# Substitutions in a minibinder against an Escherichia coli S33 domain protein

The target was a serine aminopeptidase S33 domain-containing protein from Escherichia coli, possibly just one domain of it.

Target sequence: MQMIEIESRELADIPVLHAYPVGQKDTPLPCVIFYHGFTSSSLVYSYFAVALAQAGLRVIMPDAPDHGSRFSGDAARRLNQFWQILLQSMQEFTTLRAAIAEENWLRDDRLAVGGASMGAMTALGITARHPTVKCTASMMGSGYFTSLARSLFPPLIPETAAQQKW

Starting minibinder, 87 residues: GPGSTKLRKITPNVGDGQLIILPRVDADDPDDDDAVVNVPVDDDLDPEVRAKLIELIHLKIIVKVFPIVLNTPDPNEASRRVKKALS

The predicted pose of the binder on its target:
Amino acid sequence: MQMIEIESRELADIPVLHAYPVGQKDTPLPCVIFYHGFTSSSLVYSYFAVALAQAGLRVIMPDAPDHGSRFSGDAARRLNQFWQILLQSMQEFTTLRAAIAEENWLRDDRLAVGGASMGAMTALGITARHPTVKCTASMMGSGYFTSLARSLFPPLIPETAAQQKW
Amino acid sequence: GPGSTKLRKITPNVGDGQLIILPRVDADDPDDDDAVVNVPVDDDLDPEVRAKLIELIHLKIIVKVFPIVLNTPDPNEASRRVKKALS
């Protein structure tokens, strides 16, 4: 079993979970940035970070605006901010990528992004704007999110029959 | 057109959630359903249990795919290795 370390810290003022194999904190590694869903947090998805780090990857899991350690305490206001939170998370990607590069944590620009629900949309939006991302994994929480992704990012997700139900 | 898209049809009984992986790991057919994994999970399960089970299955797939793609510079070889790992 590969032993891993996991820490809570900030990268350029963005709170993240940071996971990596033991002894490799300062080693350049292939990296994943993973985006949690609406009303969730990086801590809720920490088991993803553990599993991916056990596979030899460096994992960065930010808390979205107004989530996790960034939560204001006002869930009703947050509900009205879904799109703003999603867009800010996409924007913050460049800040996170720059911070990871400054630490010399990223091997050969080997970066993947992933996410669940709201985070799946964030990961797709990042991929659409950043073609150097090597791999994207989007966990669509429902057919509603799949349909929304087709509307917003048509070059990434073809509009044809493979996603149609029987 | 219909012949240019290969994303797999998702059955209703695996729930509404899908895992989509980009780029498609079959470089000679980027629309092949290799990037979309069928998740057969019982509809009779408690919805919270079912959702968690789907997430664990997706995680298992991501844990196989991400290291292969990130550590295999040739996209054609990455695609072959992913197909093998998921078969």
């Amino acid at each position: 079993m590969q032993m891993i370390e996991i820490e809570s810290r900030e990268l350029a003022d963005i709170p993240v979970l940071h996971a990596y194999p033991v002894g490799q904190k300062d080693t350049p590694l292939p990296c994943v940035i993973f985006y949690h869903g609406f009303t969730s947090s990086s801590l809720v998805y920490s088991y993803f970070a553990v599993a991916l780090a056990q596979a030899g990857l460096r994992v960065i899991m930010p808390d979205a605006p107004d989530h996790g350690s960034r939560f204001s305490g006002d869930a009703a206001r947050r509900l009205n901010q879904f799109w703003q939170i999603l867009l800010q998370s996409m924007q913050e990607f460049t800040t996170l990528r720059a911070a990871i590069a400054e630490e010399n944590w990223l091997r050969d620009d080997r970066l993947a992004v992933g996410g669940a629900s709201m985070g799946a949309m964030t990961a797709l939006g990042i991929t659409a704007r950043h073609p150097t991302v090597k791999c994207t994994a989007s966990m669509m929480g429902s057919g509603y999110f799949t349909s929304l992704a087709r509307s917003l990012f048509p070059p990434l997700i073809p509009e044809t029959a493979a996603q149609q139900k029987w | 057109g219909p012949g240019s898209t290969k994303l797999r049809k998702i059955t209703p009984n695996v729930g509404d959630g899908q895992l989509i992986i980009l780029p498609r790991v079959d470089a000679d057919d980027p629309d092949d359903d290799d990037a979309v994994v069928n998740v057969p999970v019982d509809d009779d399960l408690d919805p919270e249990v079912r959702a968690k089970l789907i997430e664990l299955i997706h995680l298992k797939i991501i844990v196989k795919v991400f290291p292969i793609v990130l550590n295999t510079p040739d996209p054609n070889e990455a695609s072959r290795r992913v197909k093998k790992a998921l078969s």

The site combined a target strand with a largely hydrophobic surface beside it. Gln18, Ile20 and Leu22 in the binder's second strand made backbone hydrogen bonds with target Met140, Ser138 and Thr136. The binder's first helix ran from target Tyr45 and Tyr47, past Met139 and Ala137, to Pro30, Ala112 and Lys134.

All structures and outcomes here were computed by a predictive model, not measured, and real binding may differ. Each trial was made from, and compared with, the best design so far.

## The first strand and the helix face

Trial 1 introduced K9Q and I10Q in the binder's first strand, where Lys9 grazed target Ala162 and Ile10 had no stable contact. The prediction was essentially unchanged. Neither glutamine engaged the target, suggesting that these positions contributed little, and the starting design was kept.

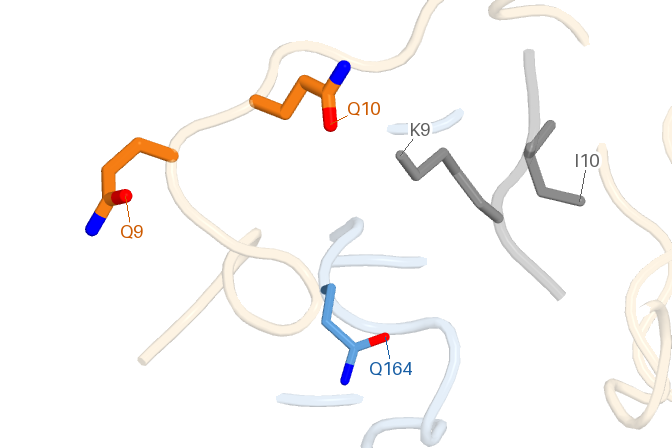
K9Q and I10Q are shown near target Gln164, with the old binder laid onto the new pose, old side chains in gray, new ones in orange and the target residue in blue. Only one of the repeated predictions is pictured each time, with dashes for its possible hydrogen bonds; the text goes by what most predictions agree on, which may be fewer bonds.

Trial 2 paired G3S, at a binder loop position without lasting contact, with E55Q in the helix. Glu55 hydrogen-bonded to target Tyr45 and Tyr47 and lay against Met139. Neither a gain nor a loss was predicted. Ser3 remained free, while Gln55 kept the Tyr45 bond and Met139 contact, so the negative charge appeared dispensable.

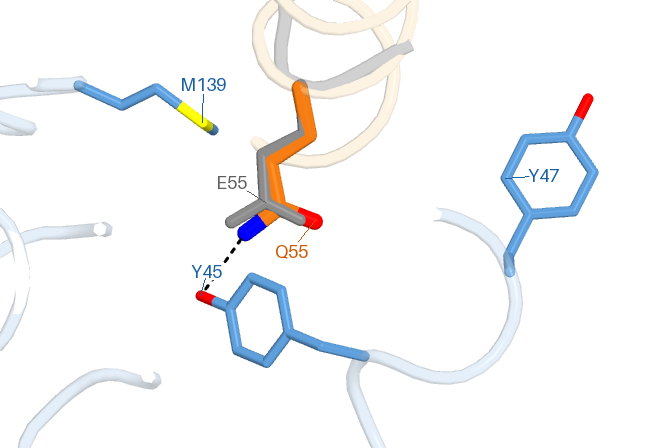
E55Q is shown with target Tyr45, Tyr47 and Met139.

Trial 3 made I62S and N71K in the binder helix. Ile62 rested on target Ala137 and Met139, and Asn71 brushed Pro30. The result was a large predicted loss, and the variant could not be placed reliably. A small polar serine probably left hydrophobic surface uncovered, although the lysine may also have contributed.

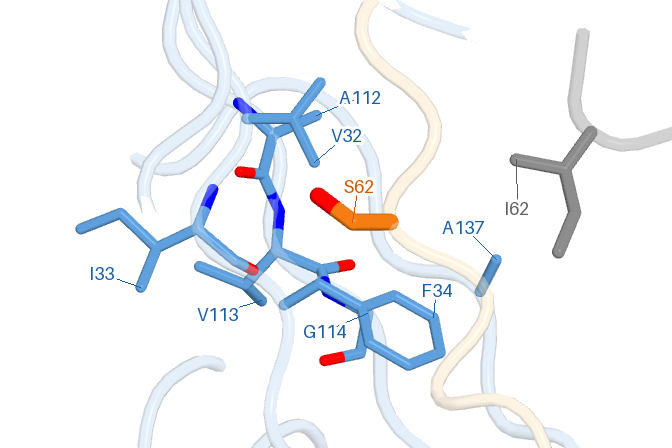
I62S is laid onto the earlier design's pose, among target residues including Val32, Phe34, Ala112 and Ala137.

Trial 4 changed the binder's first strand with T5S and K6R. Thr5 touched target Pro158, whereas Lys6 had no regular partner. The predicted effect was neutral. Neither new residue held a contact, which implied that the one with Pro158 mattered little.

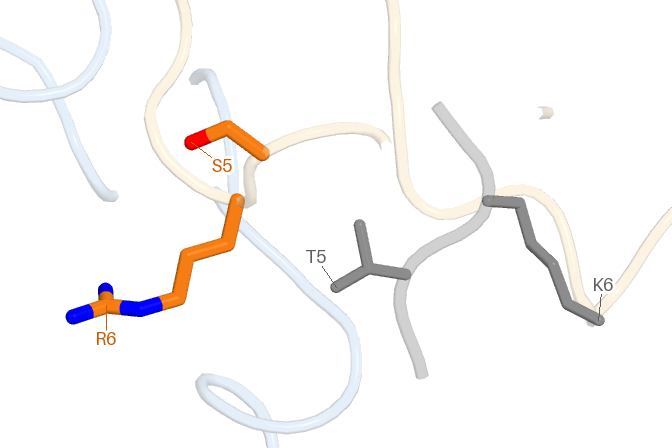
T5S and K6R are shown with the old binder laid onto the new pose and no target residue close enough to draw.

Trial 5 combined K9V, at the strand position near target Ala162, with L70R. Binder Leu70 sat among target Pro30, Leu57, Arg110, Leu111, Ala112 and Lys134. A large loss was predicted, with no dependable pose. Position 9 had tolerated glutamine, so the likelier cause was arginine, a long, charged side chain in a spot that seemed to need compact hydrophobic packing.

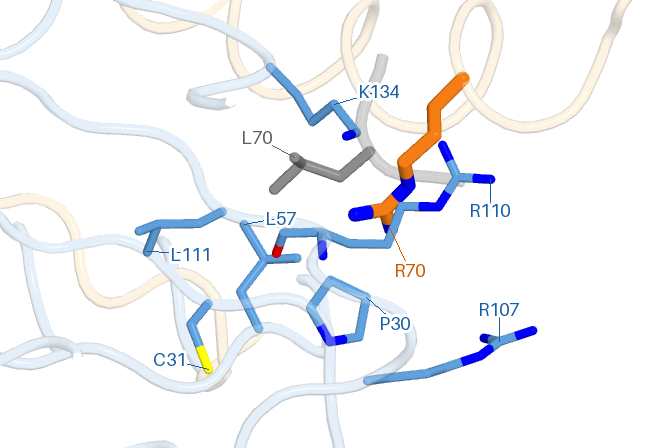
L70R is laid onto the earlier design's pose near target Pro30, Leu57, Arg107, Arg110 and Lys134.

## The helix from target Tyr47 to Leu57

Trial 6 made E55R and P67F in the starting design's helix, where Glu55 bonded to the target tyrosines and Pro67 lay against target Leu57. The prediction stayed about level. In a shifted pose, Arg55 retained only Met139, and Phe67 skimmed Ala55 and Leu57. New packing elsewhere, including binder Ile21 on target Ala137, may have offset the lost hydrogen bonds.

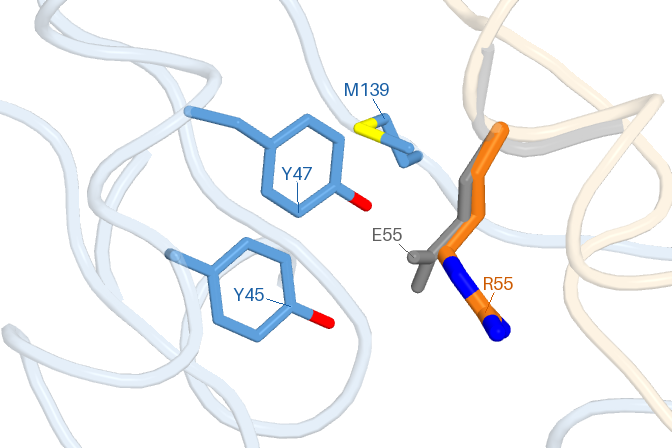
E55R is shown beside target Tyr45, Tyr47 and Met139.

Trial 7 made K60S and P67A in the same helix. Lys60 had no persistent contact, and Pro67 met target Leu57. This pair gave a predicted gain and was carried forward. Ser60 stayed free and Ala67 only grazed target Ala55 and Leu57, but the binder moved. Its Leu7 and Arg24 reached target Thr127, by packing and a backbone-directed hydrogen bond respectively, and its Leu22 settled on Thr136, while some strand packing on target Ala137, Met140 and Leu156 disappeared. Replacing proline with a small, helix-favoring residue may have let the helix reseat, though the two substitutions were not separated.

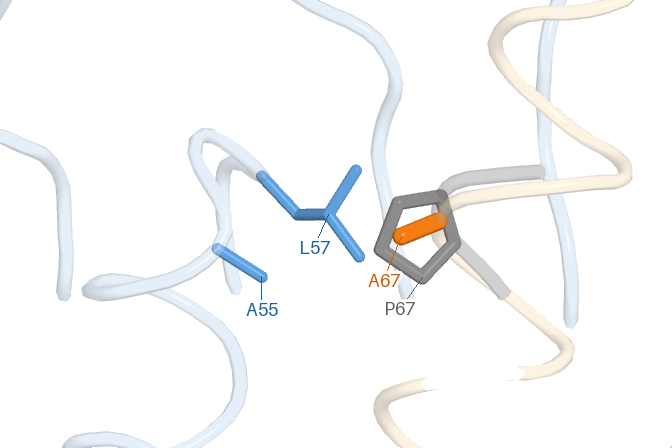
P67A is shown with target Ala55 and Leu57.

## The hydrophobic surface and its edges

Trial 8 introduced I54L and F66L into the new design's helix. Ile54 lightly touched target Ser142, while Phe66 covered Val32, Ala112, Val113, Cys135, Thr136 and Ala137. A predicted loss followed. Leu54 had no stable partner, and Leu66 no longer reached Val113, Thr136 or Ala137, suggesting that the aromatic ring filled this space better.

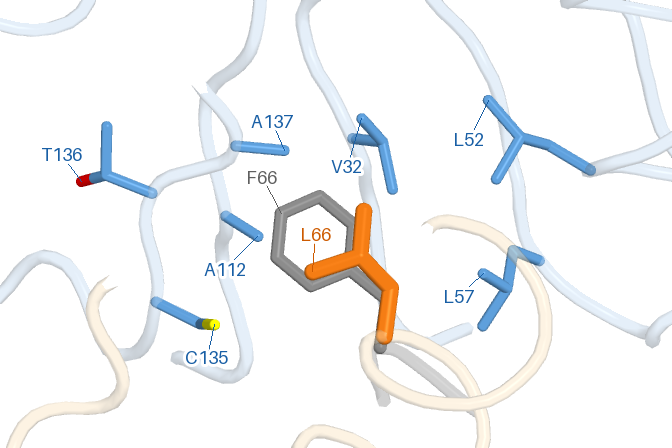
F66L is shown among target residues including Val32, Ala112, Cys135 and Ala137.

Trial 9 tested E55L and N71F. In the best design so far, binder Glu55 hydrogen-bonded to target Tyr47 and touched Phe48, and binder Asn71 hydrogen-bonded to target Arg107. The pair produced a predicted loss. Leu55 lay against Phe48 and Met139, and Phe71 against Pro30, Gly56 and Leu57. This packing apparently did not repay the lost hydrogen bonds and strand contacts, such as binder Leu7 with target Thr127, but neither substitution could be singled out.

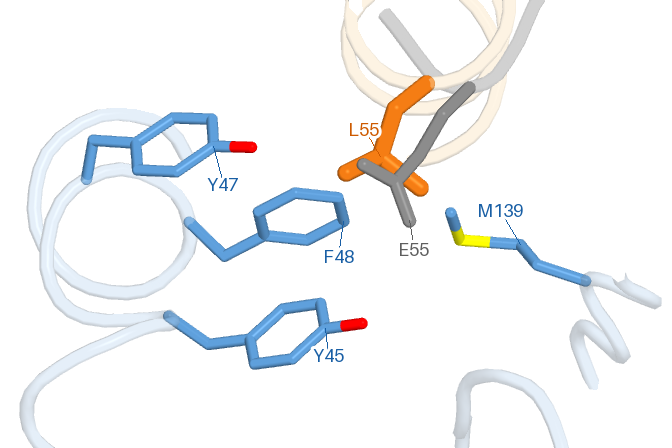
E55L is shown with target Tyr45, Tyr47, Phe48 and Met139.

Trial 10 combined R24Y in the binder's second strand with L70H. Arg24 hydrogen-bonded to the backbone of target Thr127, Pro131 and Val133 and paired with Lys134. Leu70 nestled among target Pro30, Arg110, Leu111, Ala112 and Lys134. The predicted loss was large. The pose shifted, leaving Tyr24 merely resting on Lys134, while His70 touched Pro30 and Leu57 and kept a backbone bond to Arg110. Both the missing arginine network and the reduced packing of the more polar histidine were plausible causes.

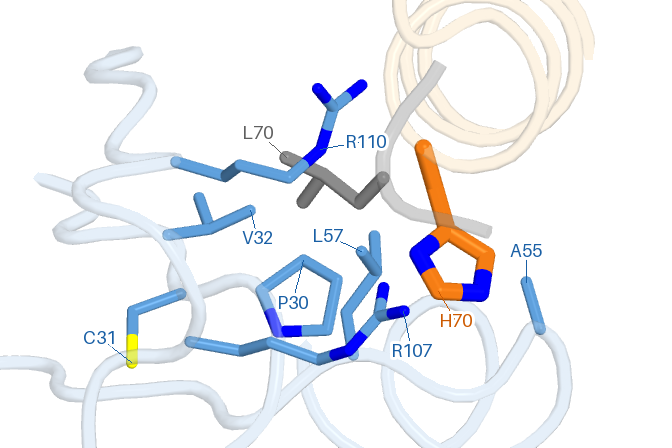
L70H is shown near target Pro30, Val32, Leu57 and Arg110.

Trial 11 made L7M and L59W. Binder Leu7 touched target Thr127, and Leu59 in the helix lay against target Tyr47, Phe48 and Ala51. The outcome was a predicted loss. Met7 kept its contact, while Trp59 reached Phe34, Tyr45, Phe48 and Met139. Binder Lys52 and Glu55 lost their hydrogen bonds to target Tyr47, as did Arg24 to target Thr127, so the bulky indole may have disturbed the surrounding fit.

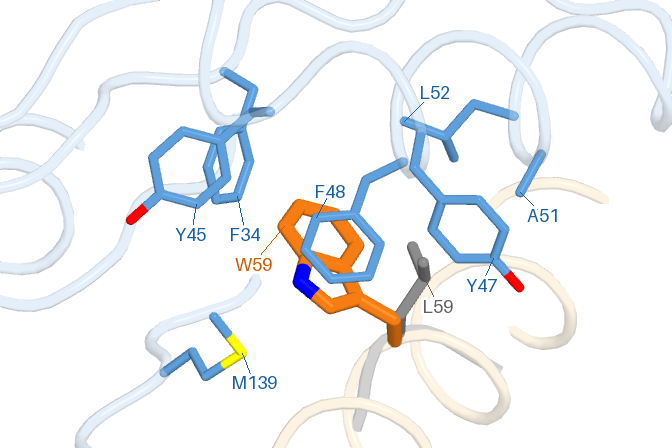
L59W is shown among target residues including Phe34, Tyr45, Tyr47, Phe48 and Met139.

Trial 12 placed V63F and L70Y in the binder helix. Val63 contacted target Ala51 and Leu52, and Leu70 occupied its niche by target Pro30 and Ala112. The variant showed a large predicted loss and had no reliable placement. Either aromatic ring may have been too large for a space that had held an aliphatic side chain.

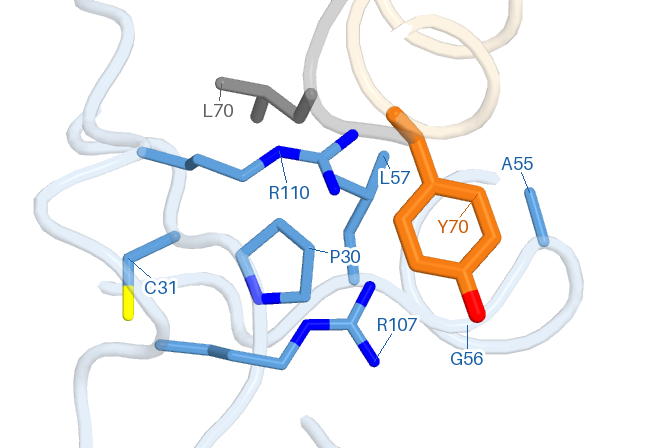
L70Y is shown with target Pro30, Leu57, Arg107 and Arg110.

## The paired strand and the helix flanks

Trial 13 joined P23I in the binder's second strand with H58M in its helix. Pro23 grazed target Lys134 and Cys135, and His58 lay on Met139. A gain was predicted, and both substitutions were retained. The new residues kept the same partners, while binder Arg24 added packing on Lys134 and Ile62 on Met139. Isoleucine generally suits a strand better than proline, and methionine offered Met139 a less polar neighbor; either could have helped.

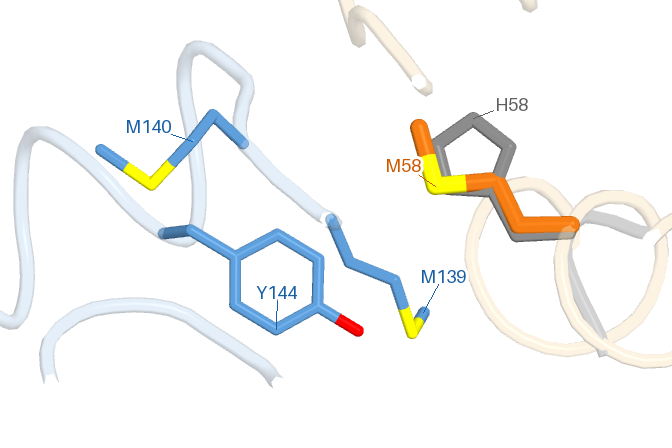
H58M is shown with target Met139, Met140 and Tyr144.

Trial 14 applied E55Q and L70E to that design. Binder Glu55 contacted target Tyr47 and Phe48, and Leu70 remained among target Pro30, Leu111, Ala112 and their neighbors. This brought a large predicted loss. Gln55 still bonded to Tyr47. Glu70 formed a salt bridge with target Lys134, but left Leu111 and Ala112 and approached the like charge of Asp108. The strand pairing also slipped, with binder Ile20 bonding to target Met140 instead of Ser138. Because E55Q had been tolerated earlier, L70E was the more probable cause.

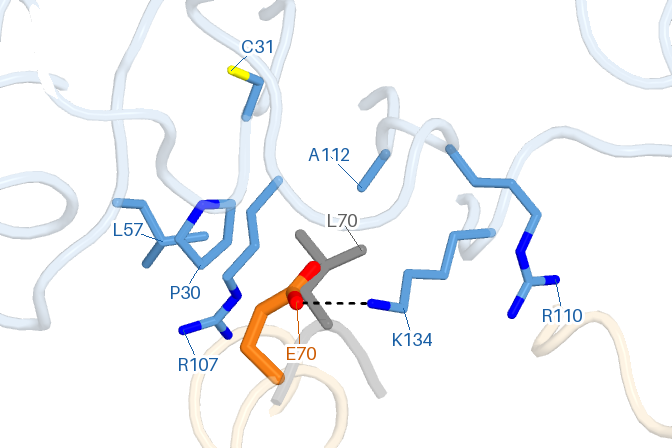
L70E is shown near target Pro30, Arg110, Ala112 and Lys134.

Trial 15 made K52H in the binder helix and P73E in a loop. Lys52 hydrogen-bonded to target Tyr47, and Pro73 brushed Arg110. No appreciable change was predicted, and the pair was not kept. Glu73 formed a salt bridge with Arg110, but His52 had no stable contact and binder Asp16 lost its hydrogen bond to target Ser142. These effects may have cancelled, or each may have been small.

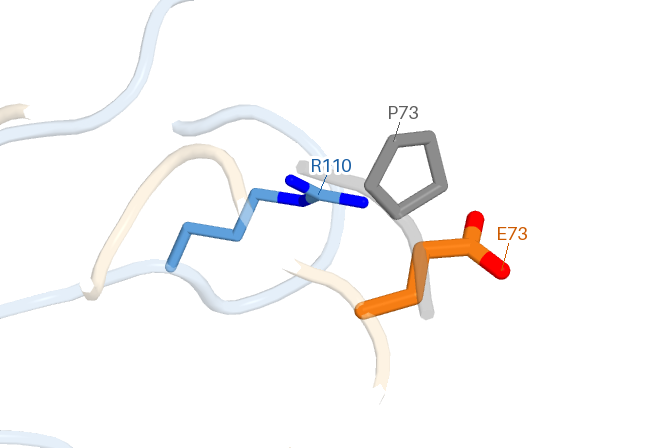
P73E is shown with target Arg110.

Trial 16 introduced G17K and I20R in the binder's second strand. Gly17 lightly touched target Met140, Gly141 and Ser142, and Ile20 paired with the Ser138 backbone. The prediction was about the same, so neither was adopted. Lys17 remained marginal, and Arg20 kept the pairing and added a hydrogen bond to the target Leu156 backbone, while binder Asp16 lost its bond to Ser142. The pairing presumably survived because it relied on main-chain atoms.

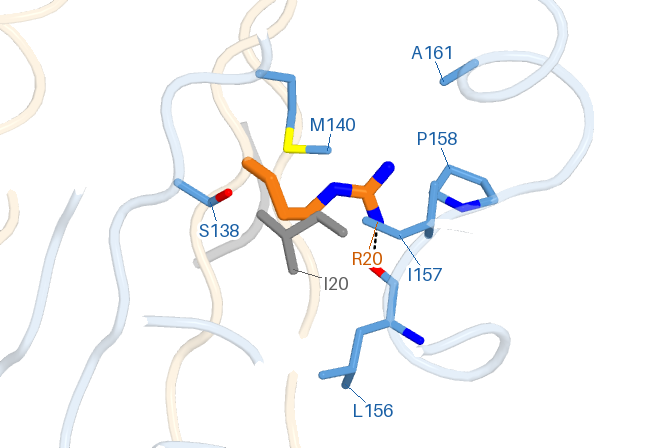
I20R is shown among target residues including Ser138, Met140, Leu156 and Pro158.

## The whole interface

The best design overall came from trial 13 and carried P23I, H58M, K60S and P67A, together a large predicted gain over the start, with a confidently modelled interface.

Final sequence: GPGSTKLRKITPNVGDGQLIILIRVDADDPDDDDAVVNVPVDDDLDPEVRAKLIELIMLSIIVKVFAIVLNTPDPNEASRRVKKALS

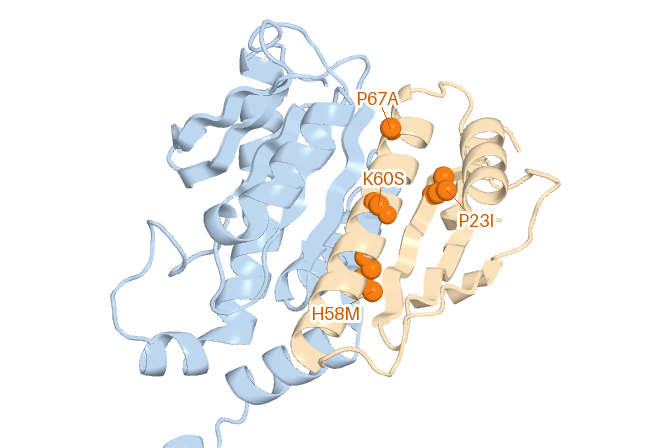
The final complex is shown with the target in pale blue, the binder in pale orange and the side chains that differ from the start as orange spheres.

The predictions favored a binder strand paired with target Lys134 to Met140 through the backbone of positions 18, 20, 22 and 24, with Arg24 also bonding to the target backbone around Pro131. On the binder helix they favored hydrophobic side chains of matched size: leucine at 59, isoleucine at 62, valine at 63, phenylalanine at 66 and, most consistently, leucine at 70. Both predicted gains included replacing a proline at the interface edge, alongside serine at 60 or methionine at 58, although no substitution was tested alone.

Binder positions 5, 6, 9 and 10 tolerated change, and position 55 accepted long polar side chains of either charge. The predictions disfavored designs with charged or aromatic residues at 70, added bulk at 59 or 63, or smaller side chains at 62 or 66, as well as those that traded hydrogen bonds at 24, or at 55 and 71 together, for packing alone.